Researcher: The site features a proline set in a short helix of the target, an archaeal isochorismatase-like domain-containing protein. The starting design is a 91-residue minibinder.

Target: MVKLEKNAVLVVIDVQKAWINPNFGRRNNPNAEKVISKLINEFRGSGRTVIHVRHDSMNPDSIFKVGKETFEFKDEVKPVKGEMVITKHANSAFIGTDLESTLRKMRDPQVFYAGLVTDHCVSATARMSGNLGFRSYVIEDACATFERKDFNGDKIPPEDVHRVNLASIDGEFADVIKSNDLY

Starting binder: GLTPAEQRRRRARRRAERFGEPFDLEALARAPATDETVQDALDALEDARIGYDPDAEPVDDETAAELQDRFLDWLERHRDETEAYMRRQFG

Co-folded model of the target and the binder:
Amino acid sequence: MVKLEKNAVLVVIDVQKAWINPNFGRRNNPNAEKVISKLINEFRGSGRTVIHVRHDSMNPDSIFKVGKETFEFKDEVKPVKGEMVITKHANSAFIGTDLESTLRKMRDPQVFYAGLVTDHCVSATARMSGNLGFRSYVIEDACATFERKDFNGDKIPPEDVHRVNLASIDGEFADVIKSNDLY
Amino acid sequence: GLTPAEQRRRRARRRAERFGEPFDLEALARAPATDETVQDALDALEDARIGYDPDAEPVDDETAAELQDRFLDWLERHRDETEAYMRRQFG
Repeated sequence: MVKLEKNAVLVVIDVQKAWINPNFGRRNNPNAEKVISKLINEFRGSGRTVIHVRHDSMNPDSIFKVGKETFEFKDEVKPVKGEMVITKHANSAFIGTDLESTLRKMRDPQVFYAGLVTDHCVSATARMSGNLGFRSYVIEDACATFERKDFNGDKIPPEDVHRVNLASIDGEFADVIKSNDLY
Repeated sequence: GLTPAEQRRRRARRRAERFGEPFDLEALARAPATDETVQDALDALEDARIGYDPDAEPVDDETAAELQDRFLDWLERHRDETEAYMRRQFG
């Protein structure tokens, strides 16, 4: 199992109300937000750092645009006073933010990624985290994604999108784990 | 003052009055698209996506996928009404 070090950091990516839009299609991991909430409580309750990331789209019409109710964090993952909140405009949470400089100050932390969605912002962030040399983990049952269409317009189930993208990350950019590996 | 969670539970009770427990998907399939039925379908879709009730047992993945597909199909058949509702509610 994974021993959780004192300086470990949980980074919660884009768990925002905007994901209600039916146009995203079918989602996997229906319990992901419960898992994320439990992880937040564990890190918070043990004095560890929780960093909350939210996406603000550059498209002013986006459901992810700052100022809309849908931009706001889901209630299950709301930050508390003193927890860092990062607003990003790119898929990777490192681009245009203080995430790298913050993590560098924390003496080689374990960095655990959770959130939405597996194959976009989670993937981009985890891959960059690995390339930057951070000890990176993706908690697979604390992530979820939506169905996609391939080049021919055929649906790819969200379970396949999730599994393939995490397989591509595992051992190369981050260690893919389950939340129960931390308890 | 109801909390968001209390408001959601109240809507779920009213939804159950219209469509039953367990949710009568055949009744939904025949229902017209109104603000209330679109809201019911969106809430039910989100419940199936994220297992909303913190006191409920974890949602079975296969059941959740099937329910999502049924609610998504209904919302797509009523795309114009759904998009209009989303704009008024969130836009």

How do they meet?

Modeller: That proline, target P22, lies against binder L42, L45, L72 and M86. Binder helices 3 and 4 supply most contacts, and helix 5 adds a few. All structures and binding effects here are computed, not measured. Each design is compared with the template, the best design so far.

Researcher: What does Q to R at position 89, in helix 5, do?

Modeller: Predicted binding is essentially unchanged. The glutamine has no steady contact, and arginine forms a salt bridge with target E69, but that alone brings no clear benefit.

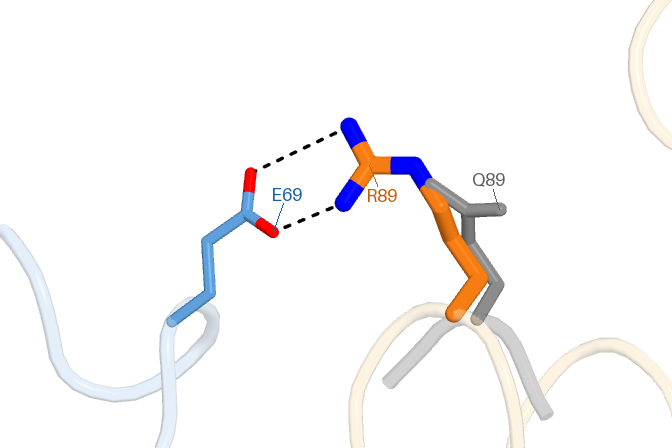
Q to R at position 89 beside target E69, with the old side chain gray, the new one orange and target residues blue. The close-ups each come from a single predicted structure, whose polar contacts are dashed; only those that persist from model to model count as bonds in the text.

Researcher: And E to K at position 46, in helix 3?

Modeller: It ranks worse. Glutamate pairs with target K74, whereas lysine rests against target I20, and binder M86 loses contact with P22. A positive charge near K74 may be unwelcome.

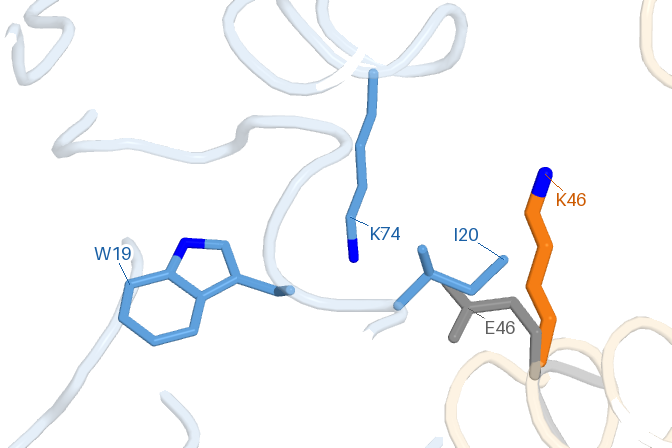
E to K at position 46, with target W19, I20 and K74.

Researcher: What about R to N at position 49, on the same helix?

Modeller: That is predicted to diminish binding. Arginine hydrogen-bonds to the target backbone at W19, I20, N21 and G25, and lies against R27 and F146. Asparagine only grazes R27 and P30, probably too short to reach that network.

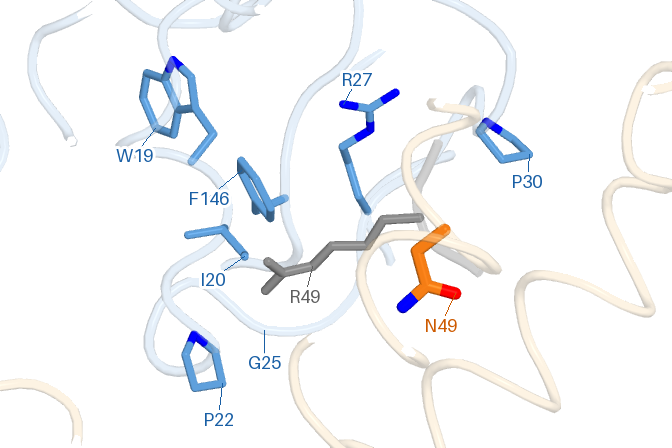
R to N at position 49, with target residues including W19, I20, G25 and R27.

Researcher: A to S at position 64, in helix 4?

Modeller: It comes out ahead in the prediction and becomes the template. Both small side chains sit against target P30. Binder L75 now touches P22, but it also does so in designs that bring no gain, so the contacts leave this unexplained.

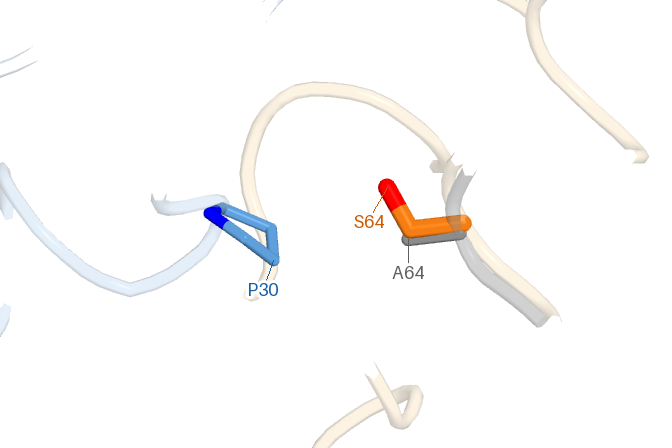
A to S at position 64, beside target P30.

Researcher: How does F to Y at position 90 fare?

Modeller: It ranks about the same. Either ring rests on target T70 from helix 5, and the added hydroxyl finds no new partner.

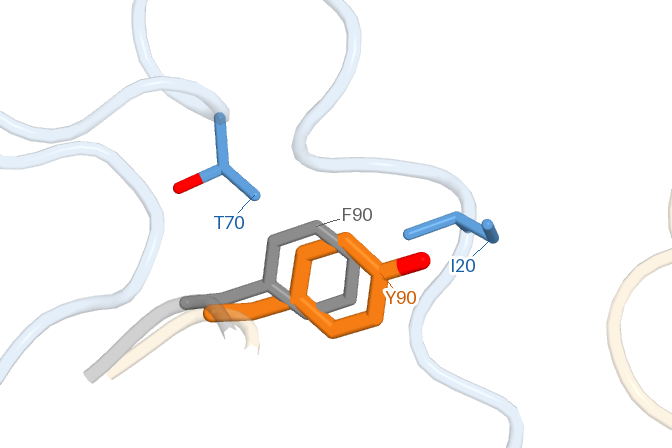
F to Y at position 90, with target I20 and T70.

Researcher: Take R to Q at position 49 with Q to R at position 68.

Modeller: Predicted binding is sharply reduced, and the binder cannot be placed reliably. In the template, R49 bonds to the target backbone, while Q68 in helix 4 lies against target R26 and bonds to the backbone of R27. Disturbing both anchors may be too much, though their effects cannot be separated.

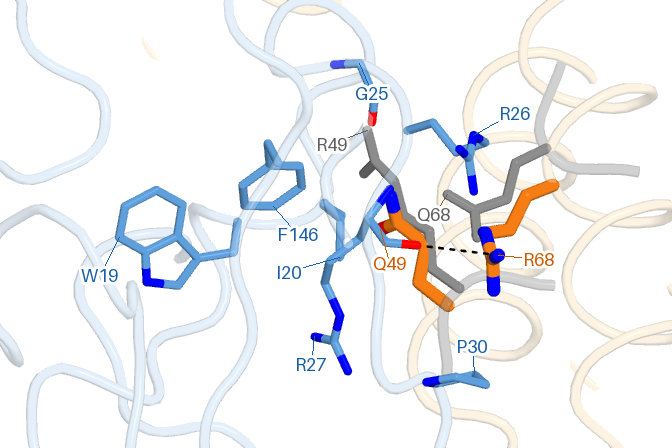
R to Q at position 49 and Q to R at position 68, with target residues including I20, G25, R26 and R27.

Researcher: What of R to N at position 30 with S to A at position 64?

Modeller: The pair comes out far behind in the prediction. Neither residue at binder position 30, in helix 2, holds a steady contact, and alanine meets target P30 as serine does. Undoing the earlier gain may contribute, but the contacts do not explain so large a drop.

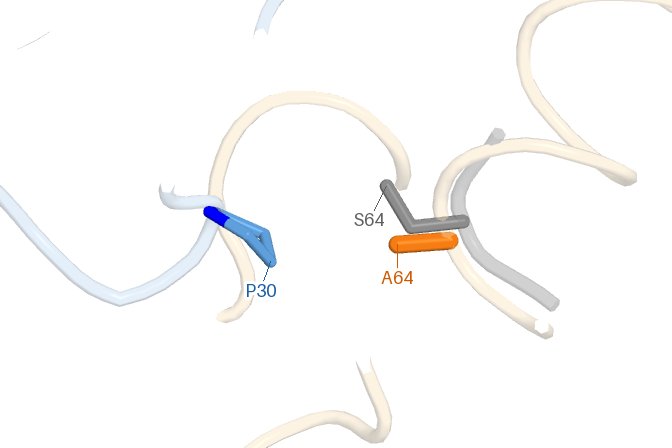
S to A at position 64, next to target P30.

Researcher: And E to K at position 46 on the template carrying S64?

Modeller: Again, predicted binding is reduced. Here glutamate merely brushes target I20, and lysine settles against it. With no steady salt bridge to lose, the added positive charge looks the likelier problem.

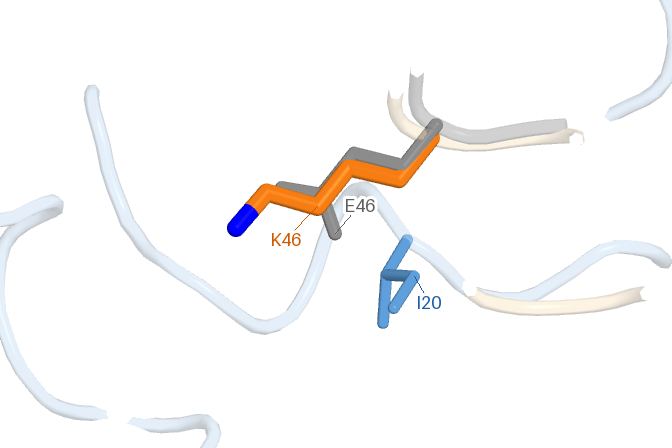
E to K at position 46, beside target I20.

Researcher: A to Y at position 65, in helix 4?

Modeller: This design ranks worse. Alanine lies against target R26, and tyrosine extends to N28 and E159 as well. Despite the extra contact, a bulky ring may fit poorly against this polar loop.

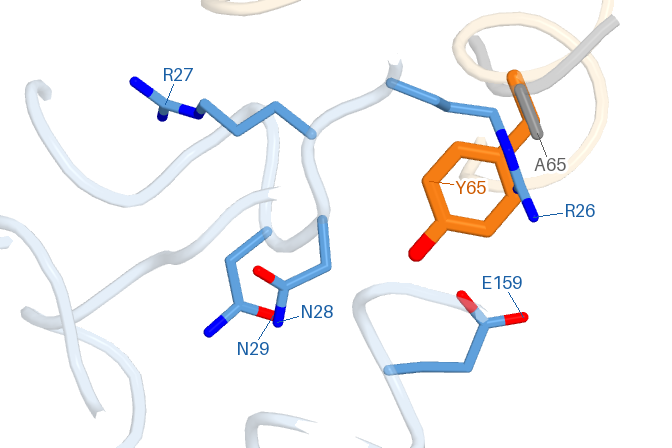
A to Y at position 65, with target residues including R26, N28 and E159.

Researcher: What happens with L to F at position 45?

Modeller: It is predicted to diminish binding. Both residues meet target P22 from helix 3. Aromatic rings often pair well with proline, but leucine's shape may fit this cluster better.

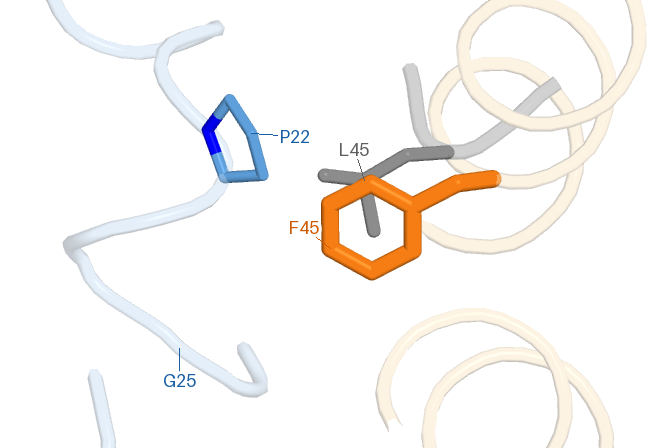
L to F at position 45, with target P22 and G25.

Researcher: How about I to Q at position 50 with Q to R at position 89?

Modeller: Predicted binding is improved, and both enter the template. Glutamine, in helix 3, keeps isoleucine's contact with target E33 and adds hydrogen bonds to K74 and E76. R89 again pairs with target E69. Since R89 alone made little difference earlier, a polar residue suiting this charged patch is the likelier explanation, though Q50 is not tested alone.

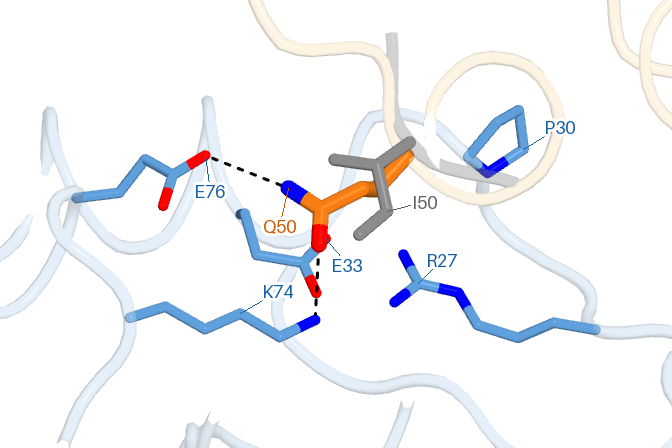
I to Q at position 50, with target residues including E33, K74 and E76.

Researcher: E to R at position 57, in the loop before helix 4?

Modeller: That is predicted to boost binding greatly, and it is carried forward. Glutamate only skims target K34, and arginine has no steady partner. Elsewhere, helix 1 engages, with binder P4 against target D75 and E76 and binder Q7 hydrogen-bonded to D75. Binder Q50 loses its bonds to K74 and E76, and A56 its backbone bond to K34. The benefit seems indirect, perhaps through a shifted pose.

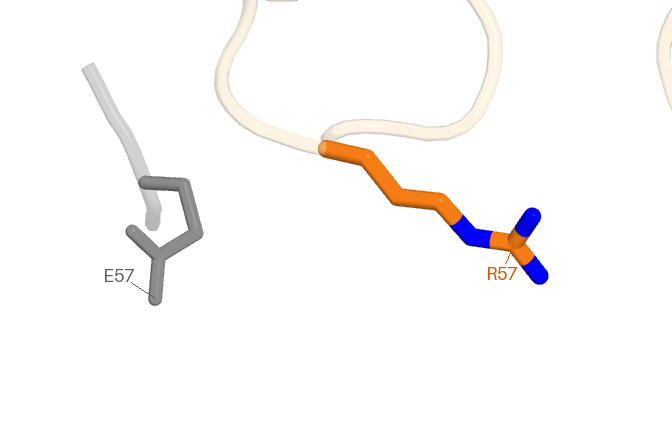
E to R at position 57, with the old binder laid onto the new pose and no target residue close enough to draw.

Researcher: What about P to S at position 4 with E to T at position 46?

Modeller: Predicted binding holds about level. Serine keeps proline's contact with target E76 but not D75. In this template E46 pairs with target K74 while sitting near the like-charged E33. Threonine gives up both and only grazes I20, and binder Q50 regains its hydrogen bonds. These changes may offset one another.

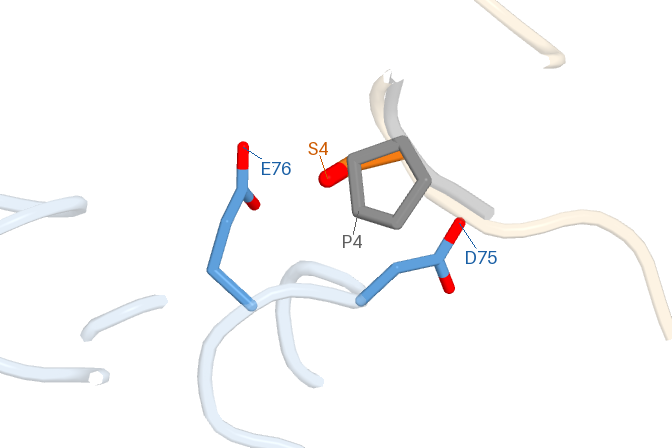
P to S at position 4, with target D75 and E76.

Researcher: D to E at position 61, in helix 4?

Modeller: The ranking hardly moves. Both acids rest on target P30. The longer one approaches the like-charged target E159, while binder Q50 gains a backbone hydrogen bond to K34.

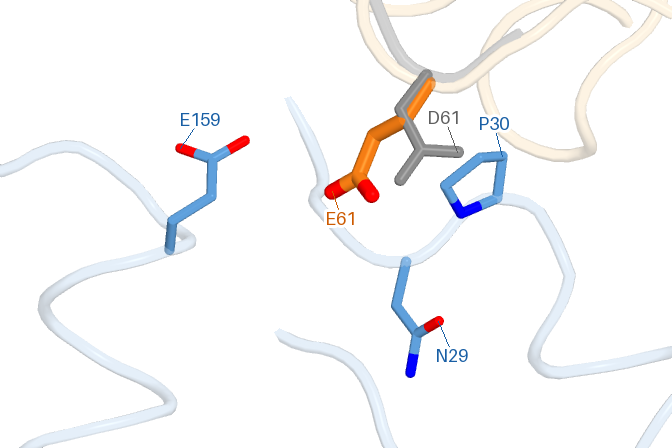
D to E at position 61, with target N29, P30 and E159.

Researcher: And E to Q at position 46?

Modeller: Predicted binding is about unchanged. Glutamine lies against target I20 in place of binder L42, giving up both the K74 salt bridge and the likely repulsion from E33. Binder Q50 bonds to K74 and E76 again, so the bridge appears dispensable.

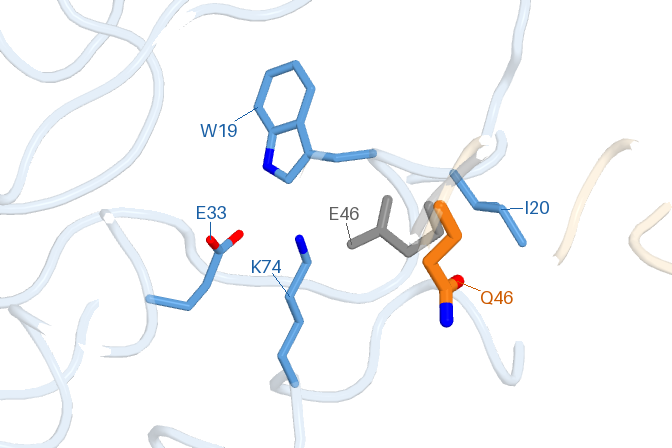
E to Q at position 46, with target W19, I20, E33 and K74.

Researcher: How does Q to S at position 50 do?

Modeller: It comes out behind in the prediction. Serine hydrogen-bonds to target K74 but leaves E33. Binder Y52, A56 and V59 gain contacts, while helix 1 loses ground: P4 and R8 part from target E76, and Q7 from D75. Glutamine's length may support the pose that engages this helix.

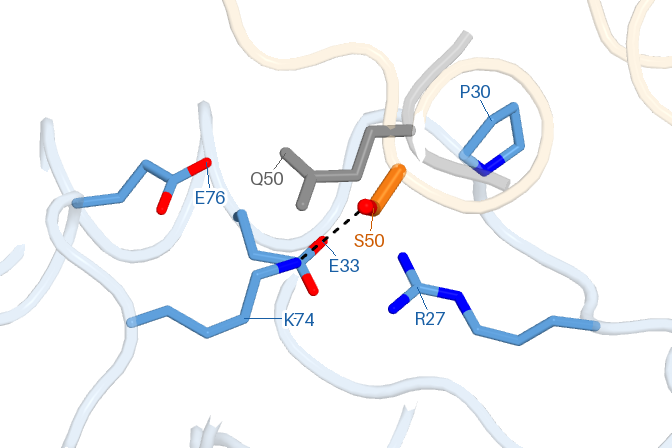
Q to S at position 50, with target residues including E33, K74 and E76.

Researcher: A to M at position 48, in helix 3?

Modeller: It ranks much like the template. Either residue only brushes target P30, so the longer side chain apparently finds little to fill. Binder D69 also comes near the like-charged target E147.

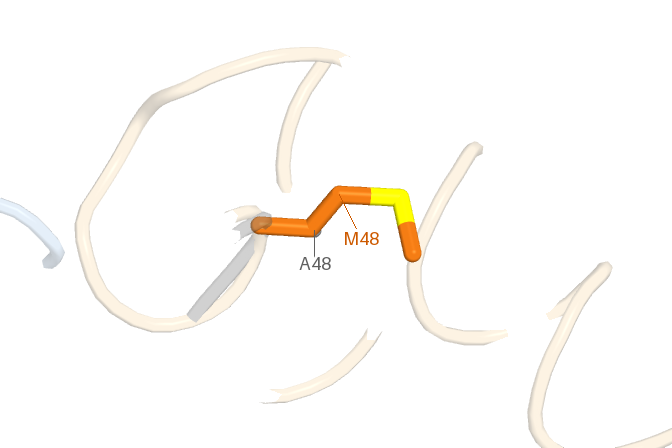
A to M at position 48, with no target residue close enough to draw.

Researcher: What does Q to P at position 68 do?

Modeller: It ranks far worse, with no dependable placement of the binder. Proline cannot reproduce glutamine's hydrogen bond to the backbone of target R27, probably loses the fit against R26, and may kink helix 4.

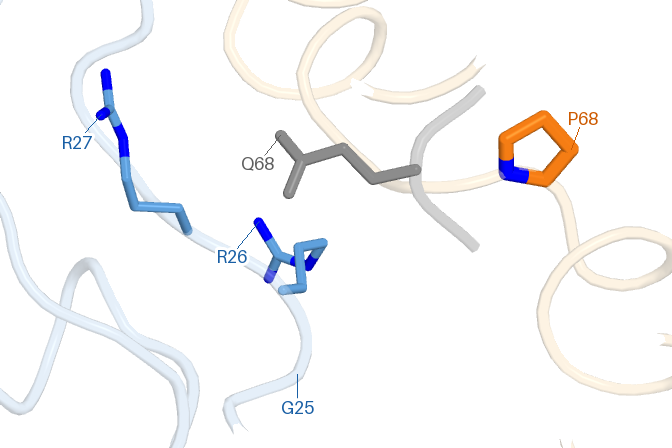
Q to P at position 68, with the variant laid onto the earlier design's pose, beside target G25, R26 and R27.

Researcher: Which design is best overall?

Modeller: The one with four substitutions: I to Q at position 50, E to R at position 57, A to S at position 64 and Q to R at position 89. It comes out far ahead of the start in the prediction, with a confidently modelled interface.

Final binder: GLTPAEQRRRRARRRAERFGEPFDLEALARAPATDETVQDALDALEDARQGYDPDARPVDDETSAELQDRFLDWLERHRDETEAYMRRRFG

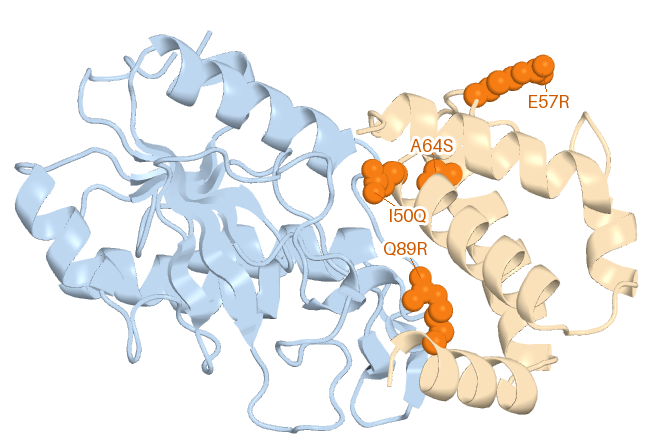
The final complex, with the target pale blue, the binder pale orange and the side chains that differ from the start as orange spheres.

Researcher: So what does this target want from a binder?

Modeller: The predictions favor a nonpolar cluster around target P22, made of binder L42, L45, L72, L75 and M86. Beside it, they favor polar side chains that reach the target's backbone: arginine at binder position 49 and glutamine at 68. Small residues suit the loop from target R26 to P30, with serine at binder position 64 and alanine at 65.

Glutamine at position 50 suits the charged patch around target E33. Arginine at 57 helps without steady contact, in a pose where binder P4, Q7 and R8 meet target D75 and E76. Position 46 accepts glutamate or glutamine, and positions 48, 61, 89 and 90 tolerate the substitutions tried.

The predictions weigh against lysine at 46, aromatic rings at 45 and 65, shorter side chains at 49 and 50, and proline at 68.